# Shaping a nanobody interface against a DUF3888 protein

The starting design was a nanobody of 119 residues, modelled with all three of its binding loops (CDRs) and part of its framework against a DUF3888 domain-containing protein from Bacillales. All structures and binding outcomes described here were computed, and none was measured.

Target sequence: MRRPSILLVSITLLFLITTKVYSQDELTREKLLEETLLVRFDPTILEITDKLFMCERIIDIKRVDGDRKHEITIEVVTFEQAHSPPYDLFRITLIDTPSEINVINVKRARNLSTEQLNKHCGFKEGDM

Starting nanobody: EVQLLESGGGLVQPGGSLRLSCAASGRIFRIWIMAWFRQAPGKERELVSEISIAGKANYADSVKGRFTISRDNSKNTLYLQMNSLKPEDTAVYYCNALISPDDETSDYWGQGTLVTVSS

Predicted starting complex, target first:
Amino acid sequence: MRRPSILLVSITLLFLITTKVYSQDELTREKLLEETLLVRFDPTILEITDKLFMCERIIDIKRVDGDRKHEITIEVVTFEQAHSPPYDLFRITLIDTPSEINVINVKRARNLSTEQLNKHCGFKEGDM
Amino acid sequence: EVQLLESGGGLVQPGGSLRLSCAASGRIFRIWIMAWFRQAPGKERELVSEISIAGKANYADSVKGRFTISRDNSKNTLYLQMNSLKPEDTAVYYCNALISPDDETSDYWGQGTLVTVSS
Repeated sequence: MRRPSILLVSITLLFLITTKVYSQDELTREKLLEETLLVRFDPTILEITDKLFMCERIIDIKRVDGDRKHEITIEVVTFEQAHSPPYDLFRITLIDTPSEINVINVKRARNLSTEQLNKHCGFKEGDM
Repeated sequence: EVQLLESGGGLVQPGGSLRLSCAASGRIFRIWIMAWFRQAPGKERELVSEISIAGKANYADSVKGRFTISRDNSKNTLYLQMNSLKPEDTAVYYCNALISPDDETSDYWGQGTLVTVSS
């Protein structure tokens, strides 16, 4: 009889190895698609925030009335000179069509705490 | 591992020009912001200019109109064109970048390049 503890250790080690290999695969198709869309919306986002921003991410995409109209929700974190506080979170919802981009909602949470900033931007404790 | 390497510093006379470069290398998913800082002898490090992933730039008042920041995202390289240099621009210039090598984001710093403006 094979010992189940040996098989369990081998499976666990394989998962650890694959997670390390996966973390080195930096650009998936999904990340490249998100990047492509974000680049399209950067001028619109910058007009709304009127500040430098970071941690840009698409958090939702929905079809609206067929396949040529989409509602897209984007989050960005704005900052002051030299990456300094206050850090504000903008959540921007827009409608994207072949002919135009229309902003339909903007929410702003001002003066994020360090914990909120780390959560939204993935900062390690002490980096900023 | 992510590294920033500055180049293009040197000695120049007042009114002269220099072009600084900073190349980012290593595992890079995204560079959110790149910036130039400088530290003159006996002074604290100060922001010179910064440029976001969207291409918007900010400048310190002391360099506005004389310095131009730019980034080439295809090469992960930051530039600073410095024109009409003054003795007060003498400093070590540091490249700084806010980089995500994976899902986490950190500040990275170069080793610095010396710019001396002297008559």

Numbering runs sequentially along each chain and follows no antibody scheme. In CDR1, F29 rested on target L27 and K31, W32 covered target M54, C55 and E56, and I33 met target F79 and H83. CDR2 lay beside target L52 and F53, while framework residues F37 and L47 touched target A82. CDR3 followed the target loop from C121 to M128. Each round applied one or two swaps to the best design so far.

## The CDR2 and CDR3 contacts

Round 1 introduced S52N in CDR2, which was predicted to strengthen binding. Serine had only grazed target L52, whereas asparagine settled against it and formed a hydrogen bond to the backbone of target F53. Binder E50 also gained a bond to the backbone of target H83. A closer fit to this loop plausibly helped, although the new bonds need not have been the cause. The swap was kept.

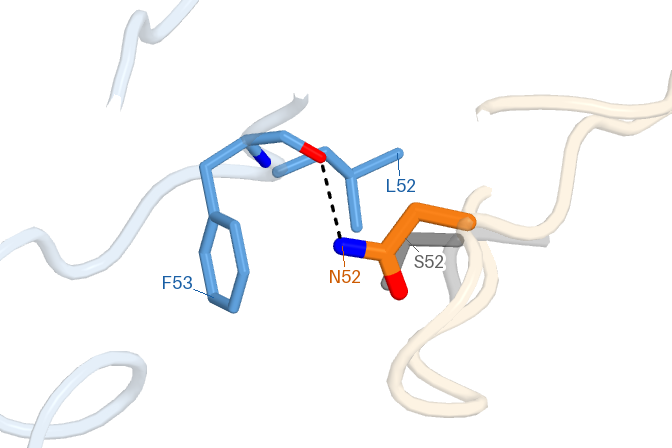
S52N beside target L52 and F53, with the old side chain in gray, the new one in orange and target residues in blue. Only one of the repeated predictions is pictured each time, with dashes for its possible hydrogen bonds; the text goes by what most predictions agree on, which may be fewer bonds.

In round 2, N52S + S106L had a strongly negative predicted effect and was discarded. The nanobody could no longer be placed reliably. Binder S106, in CDR3, had been hydrogen-bonded to target D127, which a leucine side chain cannot do. Since N52S merely restored the starting residue, the likelier culprit was a hydrophobic group beside that carboxylate.

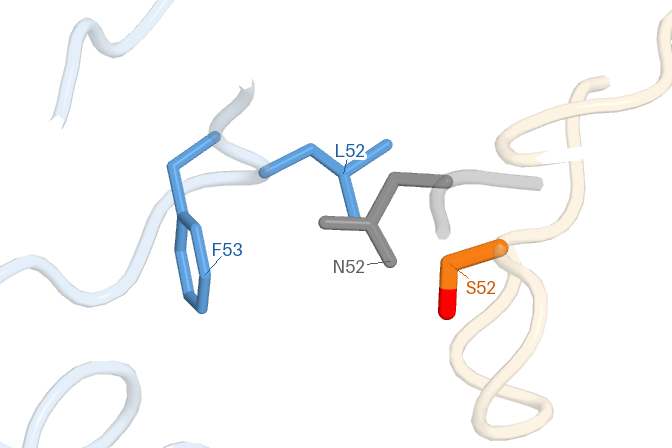
N52S beside target L52 and F53.

Round 3 tested T105A in CDR3, giving what was expected to be a much weaker binder. Threonine had leaned on target F123 and bonded to the backbone of target C121, while its own backbone paired with target G122. With alanine, no dependable binding arrangement emerged, probably because both the hydroxyl and some bulk were gone. Threonine stayed.

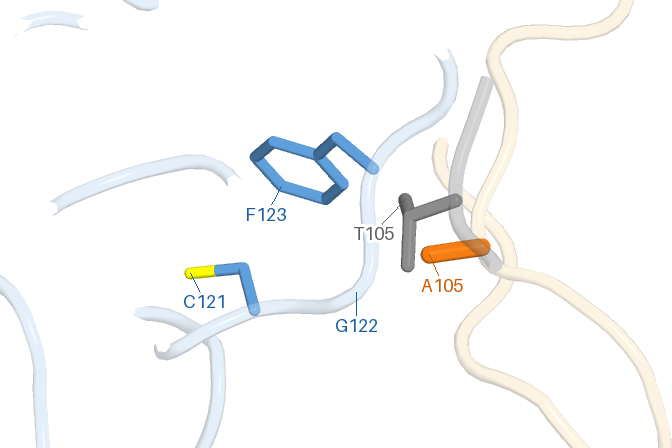
T105A with target C121, G122 and F123.

For K56G, the CDR2 swap of round 4, the predicted effect was positive. Lysine had lain against target L46 and L52, which glycine scarcely reached, and binder E50 shifted its packing from target L52 to A82. Reduced contact does not explain a gain, though glycine may have eased the loop's turn. K56G was carried forward.

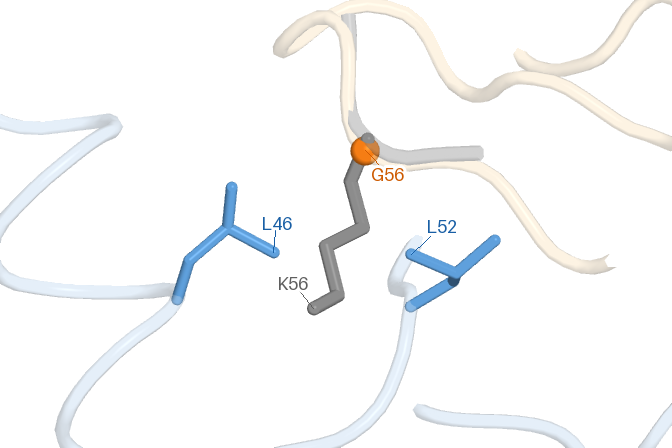
K56G next to target L46 and L52.

## The CDR1 surface

Round 5 made the CDR1 swap W32I, which was predicted to weaken binding and was dropped. The broad tryptophan ring had spanned target M54, C55 and E56, but isoleucine only brushed M54, and binder T105 lost its bond to target C121. New contacts, including a salt bridge from binder R30 to target E35, apparently could not replace the aromatic cover.

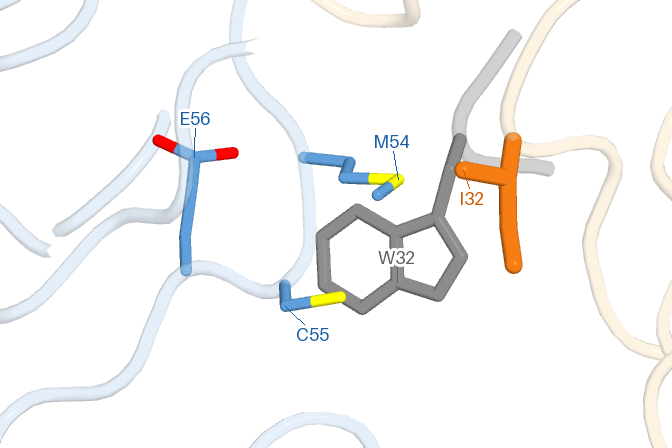
W32I against target M54, C55 and E56.

In round 6, F29E + I53V left predicted binding about the same, so neither swap was retained. Glutamate replaced phenylalanine's packing against target K31 with a salt bridge and touched target L27. In CDR2, valine remained as peripheral to target D42, F53 and E56 as isoleucine had been. Binder R30 paired with target E35, while binder A54 lost contact with target L46. The added charge pairs may have offered little at a site open to water.

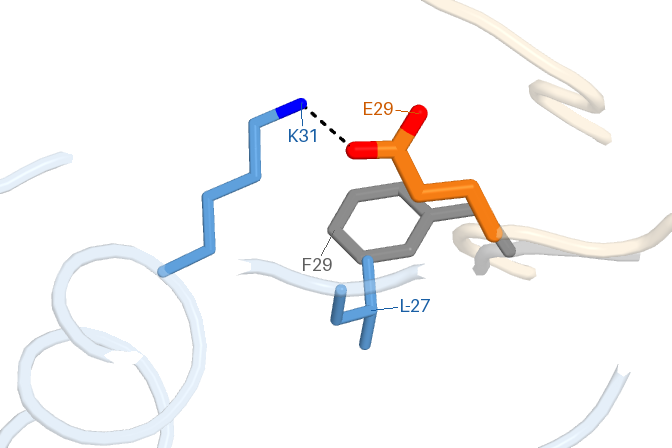
F29E near target L27 and K31.

## Around target H83 and the flanking loops

Round 7 placed N96L at the base of CDR3, and the result was expected to be a weaker binder. Asparagine had formed a hydrogen bond with target H83, whereas the similarly sized but nonpolar leucine hardly met it. This side of the histidine seemed to favor a polar partner, and N96 was preserved.

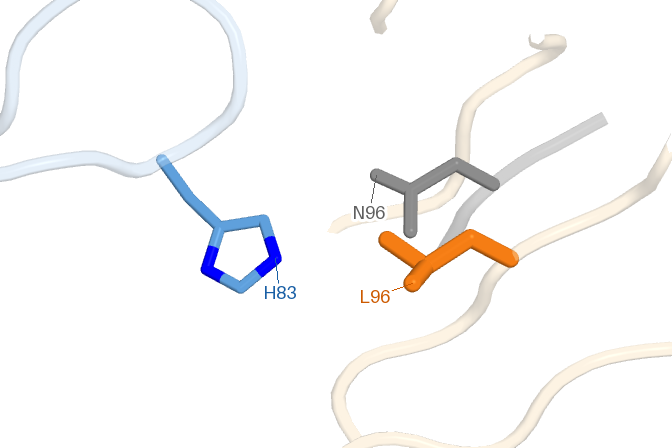
N96L beside target H83.

The CDR3 pair L98I + P101R, in round 8, was predicted to strengthen binding, and both swaps joined the best design so far. Leucine had contacted target F123; isoleucine, branched closer to the backbone, reached target H83 as well. Neither proline nor arginine at binder position 101 held a lasting contact. Bridging the target's rings is an attractive explanation, but a change in loop flexibility or charge could also have contributed.

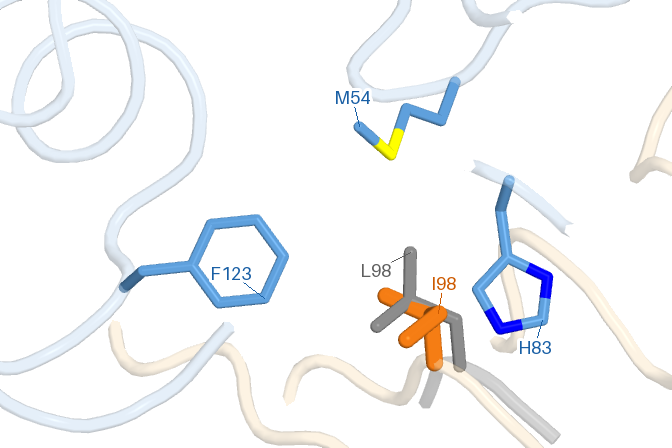
L98I among target M54, H83 and F123.

Round 9 combined N52D + S100Q, with a large negative predicted effect. The nanobody shifted, aspartate kept none of asparagine's contacts with target L52 and F53, and binder F37 parted from target H83. Position 100 in CDR3 had no persistent contact before or after. A negative charge near hydrophobic target residues and the binder's own E50 was the probable cause. The pair was rejected.

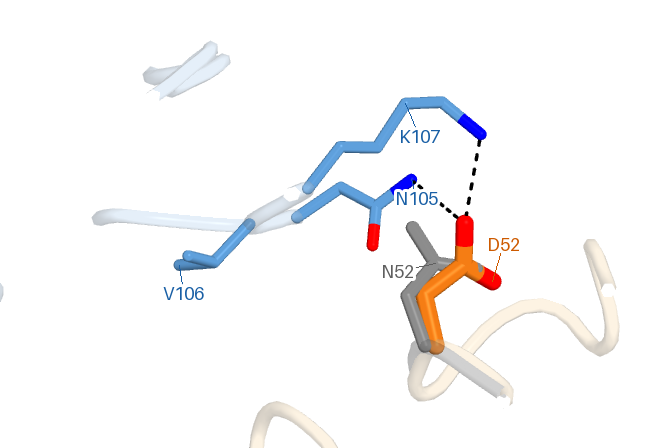
N52D, with the old binder laid onto the new pose and target N105, V106 and K107 drawn.

With F29S + S100Q, round 10 produced what was expected to be a stronger binder, and both swaps were adopted. In CDR1, serine gave up phenylalanine's contacts with target L27 and K31 and only skimmed target E35, while glutamine again found no regular partner. The contacts do not account for the gain or assign it to either swap. The tolerance of S100Q here did, however, point further to N52D in the previous round.

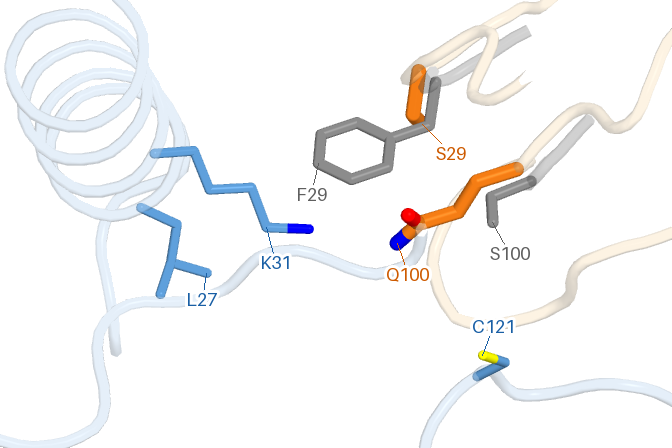
F29S + S100Q with target L27, K31 and C121.

## CDR3 along target C121 to M128

T105I, in round 11, was predicted to weaken binding and was not kept. Isoleucine preserved the backbone pairing with target G122 and sat against target C121 and F123, but lacked the hydroxyl to bond with the C121 backbone. Its penalty was milder than alanine's, suggesting that bulk and hydrogen bonding each mattered.

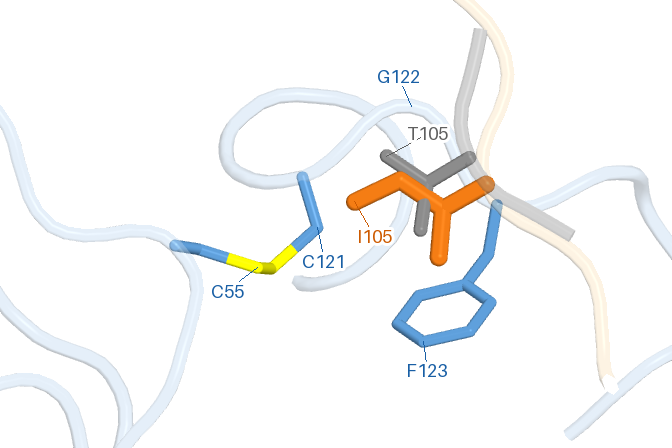
T105I with target C55, C121, G122 and F123.

The predicted effect of I98L + S106G in round 12 was negative. Isoleucine had by then been nestled among target H83, F123 and M128, of which leucine retained only F123. Glycine lost serine's faint contact with target F123 and D127 and may have loosened the loop. Either swap could have been responsible, and both were set aside.

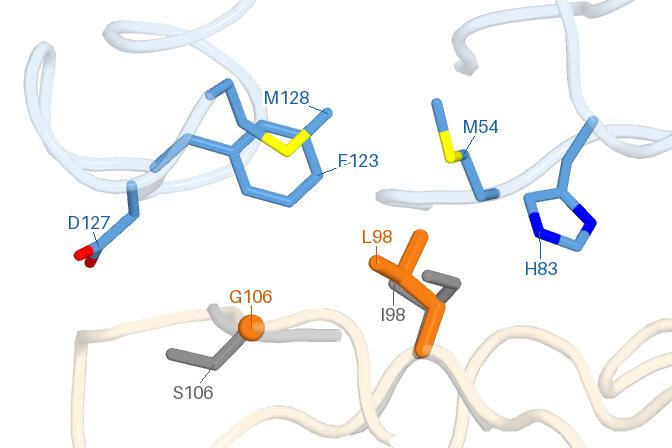
I98L + S106G with target M54, H83, F123, D127 and M128.

## CDR2 and the target backbone

Round 13 tried N52A, with essentially no predicted change in binding. Alanine lost the bond to the backbone of target F53 yet still fitted against target L52. Elsewhere, binder R27 engaged target Q24, and binder I33 left target M54. Given the serine and aspartate results, uncharged packing against L52 appeared more important than the bond, though the R27 contact may have compensated. Asparagine remained.

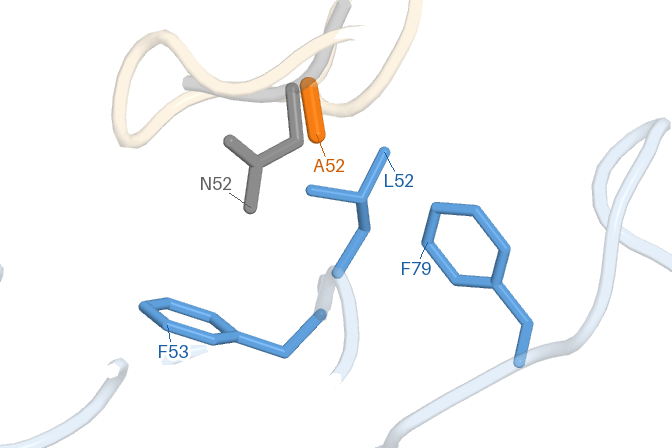
N52A beside target L52, F53 and F79.

In round 14, E50G + I98L was predicted to weaken binding greatly and was abandoned. E50, in CDR2, had pressed against target L52 and A82 and bonded to the backbone of target A82 and H83 and to the H83 side chain. Glycine left only a trace of contact with L52, and leucine again kept only target F123. Framework packing on target A82 and H83 also diminished, despite new bonds from binder N58 to target Q81 and binder D107 to target H83. Because I98L had featured in a milder loss, removal of the glutamate probably did much of the damage, although it was never tested alone.

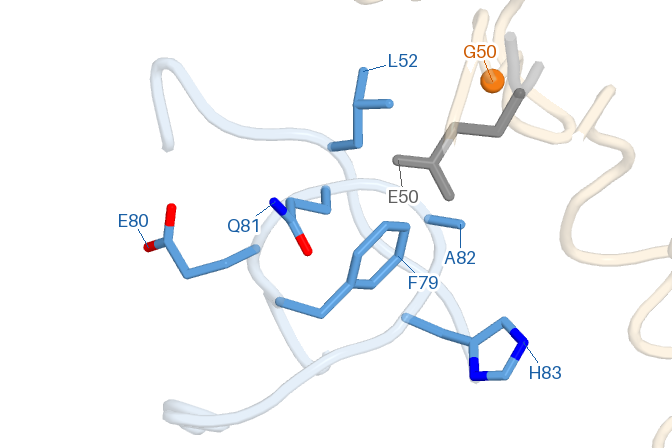
E50G with target L52 and the stretch from F79 to H83.

The round 15 variant, Y59Q + T105N, was expected to bind about as well as the best design so far. In CDR2, position 59 lost its backbone hydrogen bond to target Q81. In CDR3, asparagine reproduced threonine's interactions with target C121, G122 and F123, consistent with a need for a compact hydrogen-bond donor. Neither swap was taken forward.

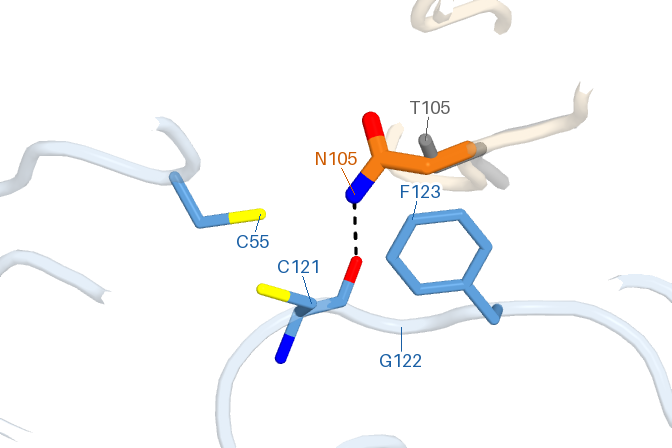
T105N with target C55, C121, G122 and F123.

Round 16 introduced A57M in CDR2, and its predicted effect was neutral. Methionine, like alanine, made only glancing contact with target L52, so its extra length presumably found nothing to fill. Alanine was retained.

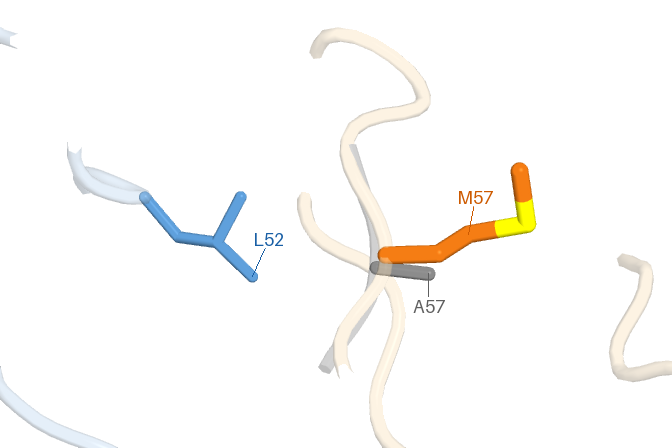
A57M near target L52.

## The interface as a whole

The best design overall came from round 10 and carried F29S + S52N + K56G + L98I + S100Q + P101R. It was expected to be a far stronger binder than the starting nanobody, and its interface was modelled with confidence.

Final nanobody: EVQLLESGGGLVQPGGSLRLSCAASGRISRIWIMAWFRQAPGKERELVSEINIAGGANYADSVKGRFTISRDNSKNTLYLQMNSLKPEDTAVYYCNAIIQRDDETSDYWGQGTLVTVSS

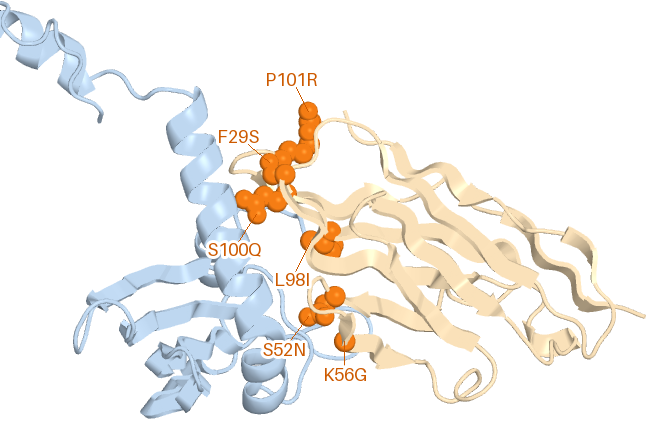
The final complex, with the target in pale blue, the binder in pale orange and side chains that differ from the start as orange spheres.

The predictions favor a binder that combines hydrogen bonds to the target's loop backbones with close packing. Around target A82 and H83, they favor glutamate at binder position 50 and a polar partner such as asparagine at 96, supported by I33, F37 and L47. Isoleucine at binder position 98 appears suited to bridging target H83 and F123. Target M54 to E56 prefers a broad aromatic residue at binder position 32, and target C121 to F123 a compact donor, threonine or probably asparagine, at 105. Binder position 52 accepts asparagine or alanine against target L52, while small residues suffice at binder positions 29 and 56.

The predictions argue against nonpolar replacements at binder positions 96 and 105 and against losing the ring at 32. Less certainly, because the evidence came from paired swaps, they also disfavor a negative charge at 52, leucine at 106 and removal of the glutamate at 50.